Scientist: The target is a YdhG-like domain-containing protein from Listeriaceae: MTKIPDVTTYILNADEEAQPVMEVLRQIILETIPGLEEKISYNVPFYHYHGQFVGFSAHKQHISFGFGSDVVTAEMRSELEAKGYKLGKGTLQIKFNQAVPVAEIKTILKAKAVLNSEIERTKNNK

The starting binder is a nanobody: QVQLQESGGGLVQAGDSLRLSCAASGRAFKFYPMGWFRQAPGKEREFVAASGRNTIYADSVKGRFTISRNNAKNTVYLQMNSLKPEDTAVYYCVASRITVEDLASGLTGYAYWGQGTQVTVSS

Structure prediction before any mutation:
């Protein structure tokens, strides 16, 4: 398969154990920030909201949720790590045997949306 | 998809016990947090109990209700002791890939729901 046309197809093509995690993550993203553009970019599910927003990708043993910006506070990072989630530079990993942390992901999404809106406003004000 | 089938509801007297069961079927069910919500007439749905990585009970049922699981049967149970008339409600089984904490906070839009089983506690 040379191209994946949409996020639905991306999820269906993934391993069975990855699909439920991605389905919940997709629902959280679409419900938290109204007016997102959902597409496939860089061969993965990717979202646009006042610029590049968030995306996710399936890996061998986890889903990587990417938000790219330092929008996670030290407190939230510590809380997530204490619950066993792995965070990188602008990413959160969710193993296929881990629950999806909805409240924390919603907080990340809202923080990133504010950041994107501020960046766009600054560009529009020259 | 996940399908949930509740059983064990009925009419009982105050002080009685009931045991609710919920059998789950469907793909990728292993490790789903499972739990119970209830809805009394004229009230909103409220959290009762959930079990996953940890277990959480609503304050109103703590010490009286016990949630347990049989993962080999994909079944969750709610043992309800010392029932009171205010426990009268439709009890719904839920299953989800979200945390037990998020379920307990009322984030039910990410859960699969059963059809419910009526529990009526007369005084």

Where do they meet?

Colleague: The site spans target helix residues from E17 to E31, K83 and Y85, and a loop from F96 to P101 that enters a helix at V102. The binder approaches mainly with CDR3 and CDR1. Numbering is sequential along each chain. All structures and outcomes here are computed predictions, so real binding may differ. Each trial modifies the best design so far, the parent sequence, and only improvements carry forward.

Scientist: Binder I98 touches target V102, while binder Y110 lies against target Q27, I28, V102 and K106 and hydrogen-bonds to E31 and K106. Is I to Y at position 98, with Y to Q at position 110, an upgrade?

Colleague: No, a large predicted downgrade. No reliable pose emerges, and neither mutation can be blamed alone.

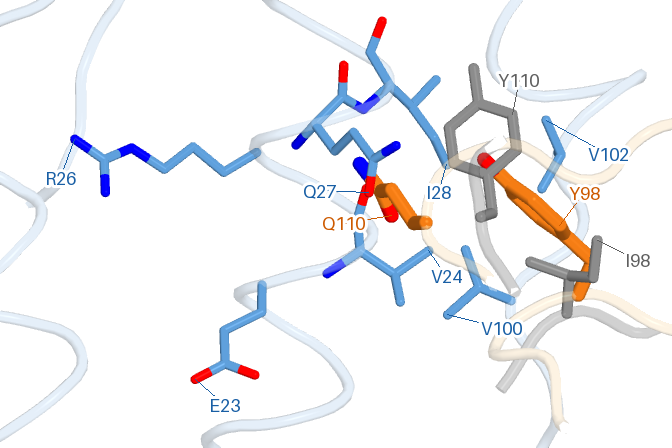
I to Y at position 98 and Y to Q at position 110, overlaid on the parent pose, with old side chains gray, new ones orange and target residues, including Q27 and V102, blue. The close-ups each come from a single predicted structure, whose polar contacts are dashed; the text counts only contacts that most of the models share.

Scientist: Binder R27 grazes target E16. Binder D102 touches target V102 and hydrogen-bonds to the backbone of V102 and A103. Which direction does binding move with R to Q at position 27 and D to A at position 102?

Colleague: Downward in the prediction, with placement uncertain. Alanine cannot make aspartate's side-chain hydrogen bonds, which may contribute.

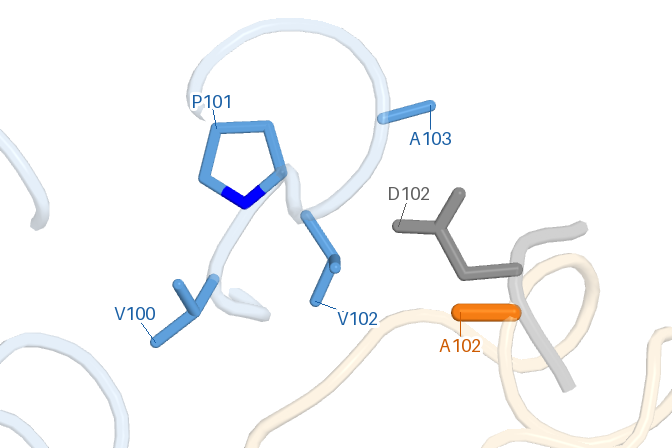
D to A at position 102, beside target V102 and A103.

Scientist: Binder T99 touches target A99 and pairs backbones with V100. True or false: T to V at position 99, with D to S at position 102, strengthens binding.

Colleague: False; predicted binding gets much weaker. Without a dependable pose, contacts cannot explain why.

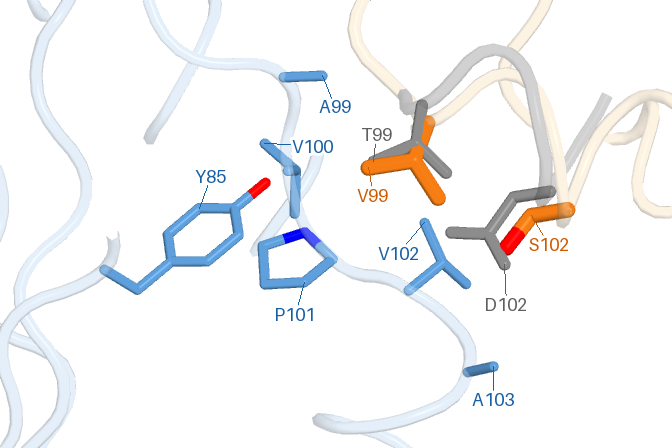
T to V at position 99 and D to S at position 102, near target A99 through A103.

Scientist: Does I to F at position 98 alone, at the contact with target V102, retain less affinity than the parent sequence?

Colleague: Yes, far less is expected, and the binder finds no convincing position. The ring may fit poorly there.

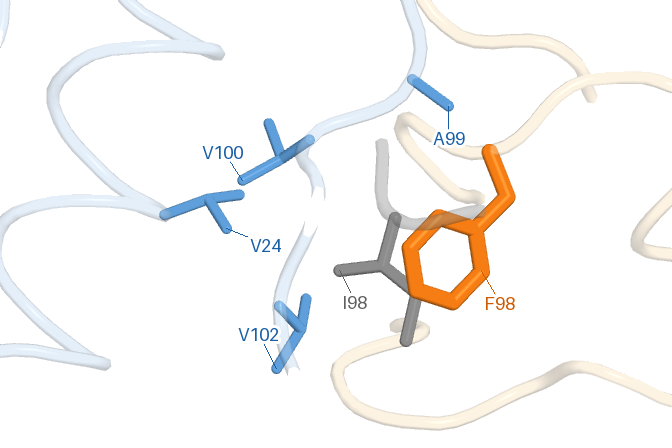
I to F at position 98, near target V24 and V102.

Scientist: Binder A28 and P33 make no consistent target contact. Is A to V at position 28, with P to T at position 33, an upgrade?

Colleague: Yes, a large predicted upgrade, and both join the parent sequence. Binder V28 now rests against target E17, while binder T33 still lacks a steady partner. Added packing or altered CDR1 shape after losing proline could be responsible; the trial cannot separate them.

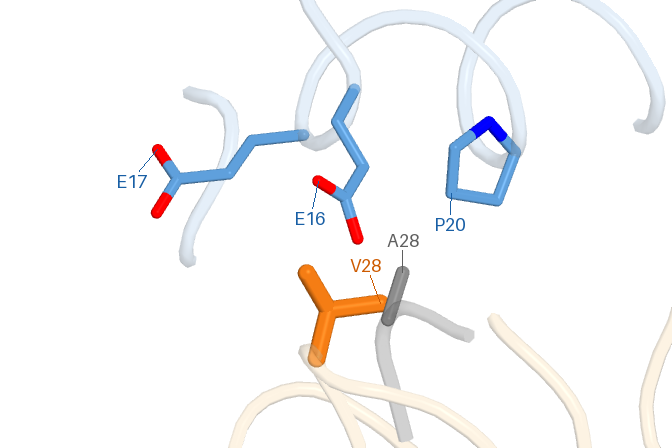
A to V at position 28, near target E16, E17 and P20.

Scientist: Binder D102 bonds to the target backbone but sits near target E104, another negative charge. Which direction does binding move with D to K at position 102?

Colleague: Sharply downward in the model, leaving no trustworthy pose. Aspartate probably caps the exposed backbone NH groups at the start of the target helix. Lysine cannot, and that apparently outweighs any attraction to E104.

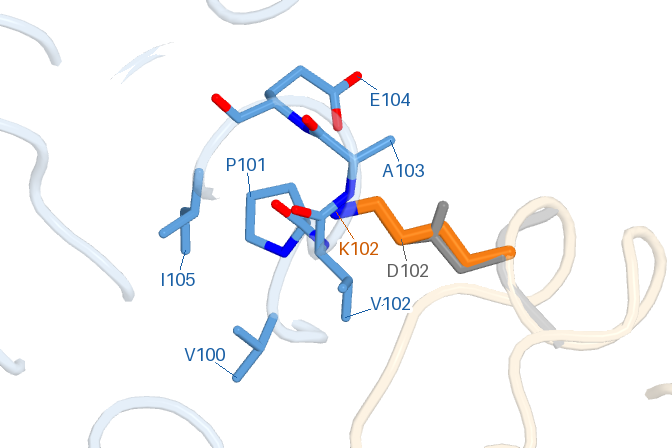
D to K at position 102, overlaid on the parent pose near target V102, A103 and E104.

Scientist: Binder G109 hydrogen-bonds through its backbone to target Q27, and binder Y110 bridges target E31 and K106. True or false: G to H at position 109, with Y to E at position 110, strengthens binding.

Colleague: False; modelled binding gets weaker. Binder H109 touches target Q27, E31 and V102, hydrogen-bonding to E31. Binder E110 meets target E23, V24 and Q27. Losing the ring and approaching negative E23 may cancel more than histidine adds.

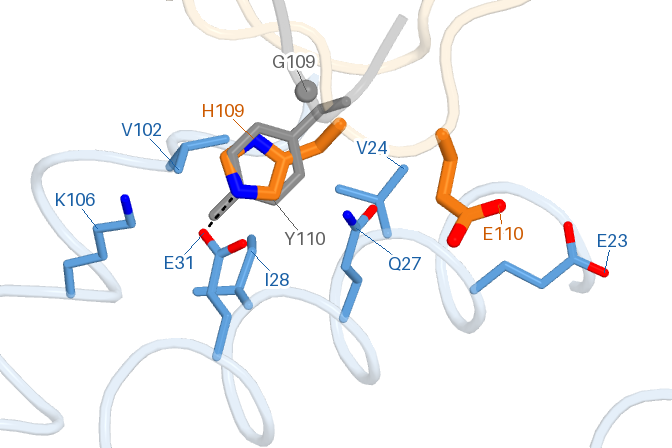
G to H at position 109 and Y to E at position 110, near target E23, Q27 and E31.

Scientist: Binder I98 leans on target V102. Does I to V at position 98 retain less affinity?

Colleague: Yes, much less is predicted. Valine still touches target V102, but binder T99 loses its backbone bond to target V100, and nearby packing is lost despite gains at target P20 and V24. Isoleucine's exact shape may keep CDR3 aligned.

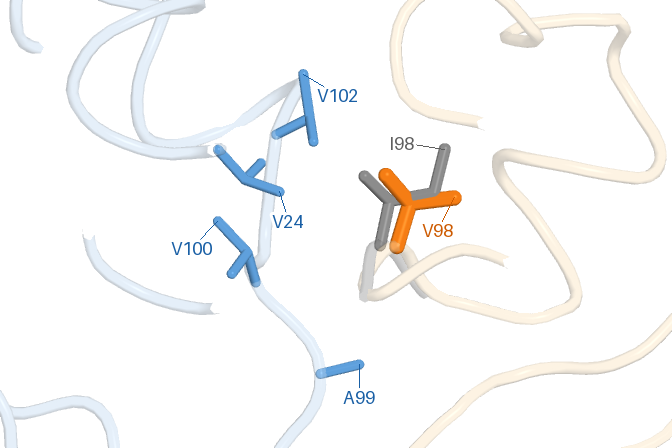
I to V at position 98, near target V24, V100 and V102.

Scientist: Binder R53 touches target K83 and bonds to its backbone; binder G109 bonds to target Q27. Is R to Y at position 53, with G to E at position 109, an upgrade?

Colleague: No, a predicted downgrade. Binder Y53 has no lasting contact, and E109 keeps the backbone bond but brings negative charge near target E31. Either could hurt.

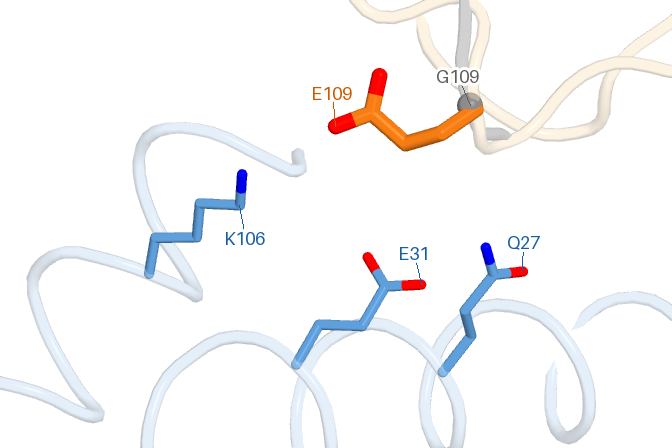
G to E at position 109, near target Q27, E31 and K106.

Scientist: Binder R97 touches target P20, hydrogen-bonds to the backbone of F96 and Q98, and pairs backbones with V100. Which direction does binding move with R to V at position 97?

Colleague: Steeply downward, as computed. Valine keeps the pairing and touches target P20, V24 and V100, but the F96 and Q98 bonds vanish, as does binder D102's bond to target A103. Nonpolar packing seems a poor substitute for arginine's hydrogen bonds.

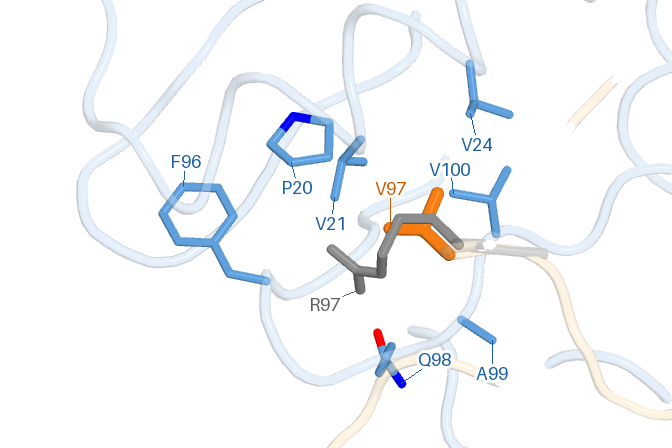
R to V at position 97, near target P20, F96 and Q98.

Scientist: Binder G52 has no regular target contact. True or false: G to Q at position 52 strengthens binding.

Colleague: True, predicted binding improves, and Q52 enters the parent sequence. It hydrogen-bonds to the backbone of target N97, probably spanning a gap that glycine cannot.

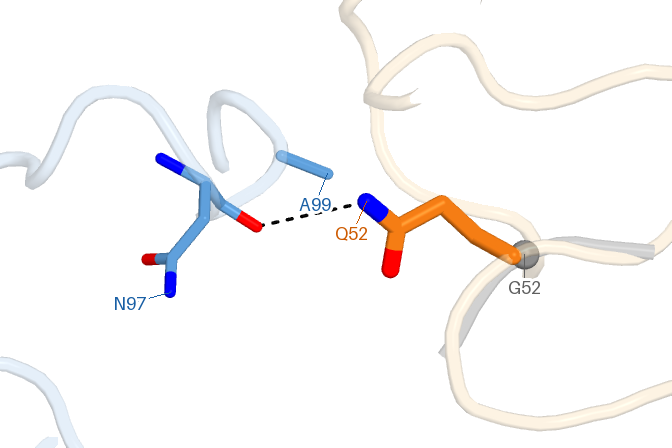
G to Q at position 52, near target N97 and A99.

Scientist: Binder I98 still touches target V102. In this background, does I to F at position 98 retain less affinity?

Colleague: Yes, far less is expected, again without a reliable pose. Both larger and smaller replacements fare badly, suggesting a closely fitted spot.

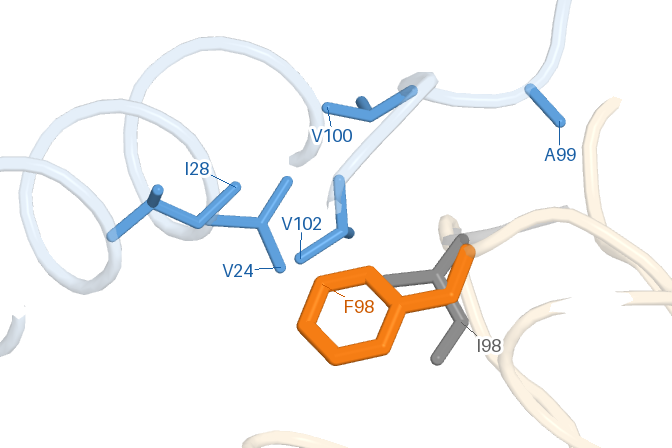
I to F at position 98, near target V24, I28 and V102.

Scientist: Binder F31 rests on target F96 and N97, and binder R97 bonds to that loop's backbone. Is F to V at position 31, with R to Y at position 97, an upgrade?

Colleague: No, a large computed downgrade. Binder V31 loses contact. Binder Y97 keeps target P20 and V100 but drops the F96 and Q98 bonds, and binder Q52 loses its bond too. The hold on this loop seems to loosen, though either mutation could be responsible.

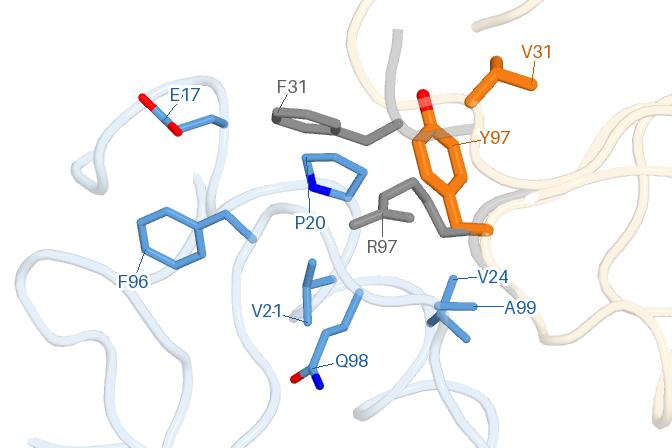
F to V at position 31 and R to Y at position 97, near target P20, F96 and Q98.

Scientist: With binder F31 on the target loop and binder D102 at the helix start, which direction does binding move with F to L at position 31 and D to R at position 102?

Colleague: Far downward in the prediction, with no settled pose. That fits the capping idea, although leucine may contribute.

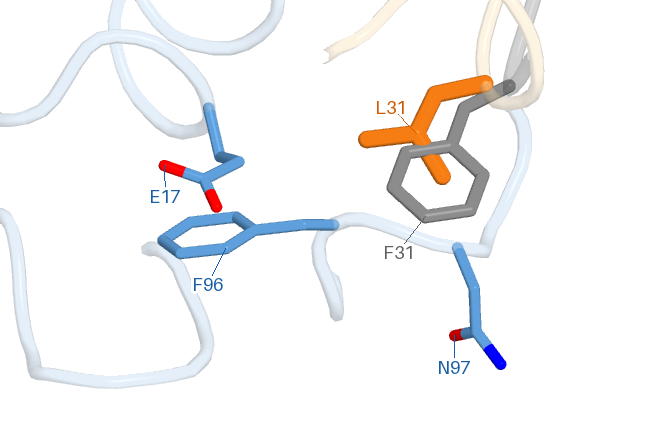
F to L at position 31, near target E17, F96 and N97.

Scientist: Binder Y110 touches target Q27, I28 and V102 and bonds to E31 and K106. True or false: Y to R at position 110 strengthens binding.

Colleague: False; modelled binding gets much weaker. Arginine instead touches target E23 and bonds through its backbone to Q27. Tyrosine likely suits this patch because its ring covers nonpolar surface while its hydroxyl reaches both charged partners.

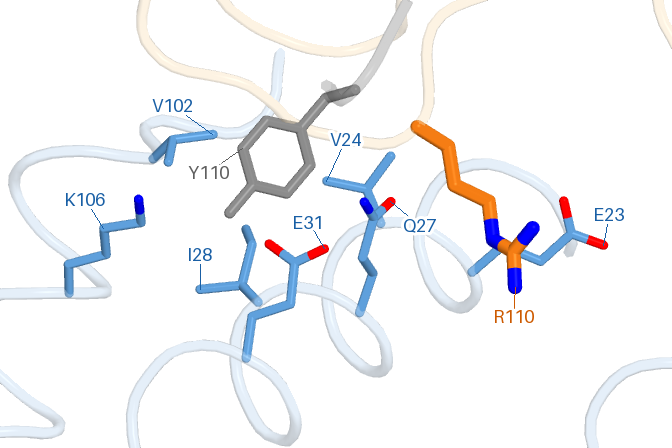
Y to R at position 110, near target E23, Q27, E31 and K106.

Scientist: Binder G109 bonds to target Q27. Does G to S at position 109 retain less affinity?

Colleague: No, predicted affinity is about the same, and the parent sequence keeps glycine. Serine makes the same bond, presumably because it needs only the binder's backbone.

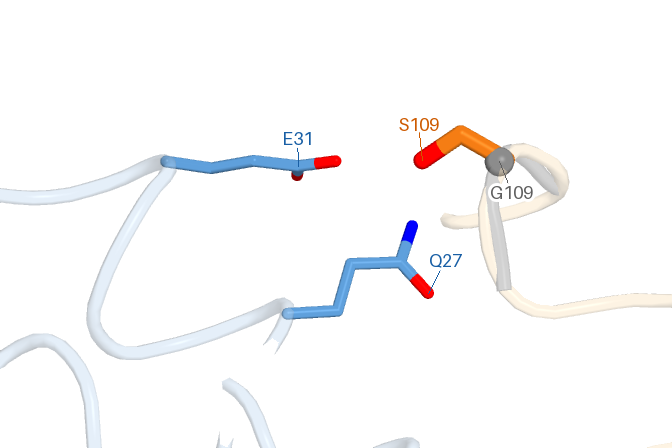
G to S at position 109, near target Q27 and E31.

Scientist: Binder L107 touches target V102. Is L to F at position 107 an upgrade?

Colleague: Yes, a predicted upgrade, and it is kept. Phenylalanine contacts target V102, A103 and K106, so its broader face probably covers the helix better.

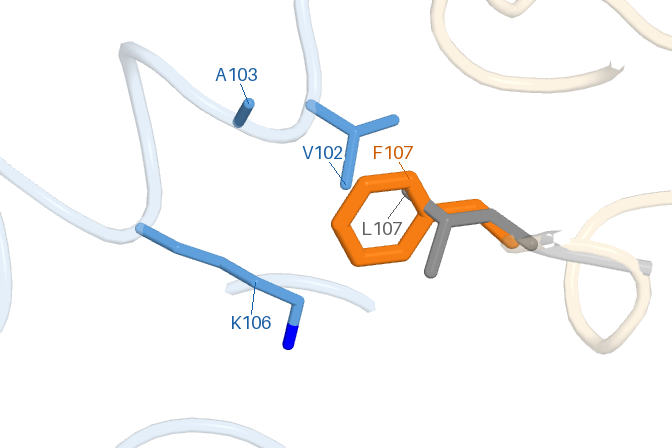
L to F at position 107, near target V102, A103 and K106.

Scientist: Which design is best overall?

Colleague: The one carrying V28, T33, Q52 and F107, predicted to bind far better than the start, with a confidently modelled interface: QVQLQESGGGLVQAGDSLRLSCAASGRVFKFYTMGWFRQAPGKEREFVAASQRNTIYADSVKGRFTISRNNAKNTVYLQMNSLKPEDTAVYYCVASRITVEDLASGFTGYAYWGQGTQVTVSS

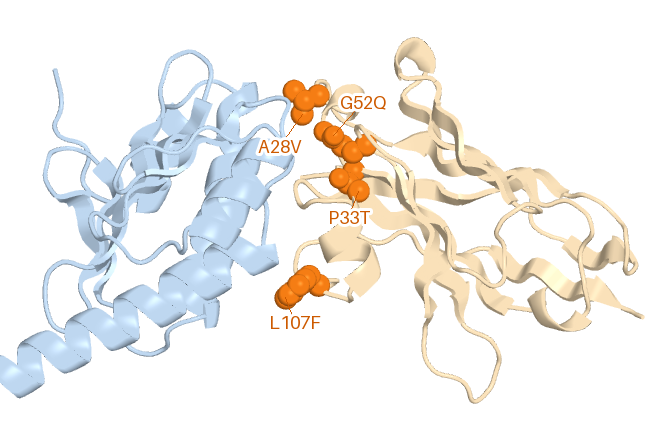
The whole final complex, with the target pale blue, the binder pale orange and side chains that differ from the start as orange spheres.

Scientist: What does this target want from a binder?

Colleague: The predictions favor a CDR3 that pairs backbones with target V100 through binder positions 97 and 99. They favor arginine at 97 for bonding to the loop, isoleucine at 98 for fit, aspartate at 102 for the helix start, and tyrosine at 110 for packing and hydrogen bonds together. Around that core, they favor glutamine at 52, phenylalanine at 107, and V28 with T33 as a pair. Binder F31 and R53 look worth keeping, though neither is changed alone, and position 109 accepts glycine or serine. They disfavor resizing 98, positive charge at 102, and giving up the side-chain hydrogen bonds of 97 or 110.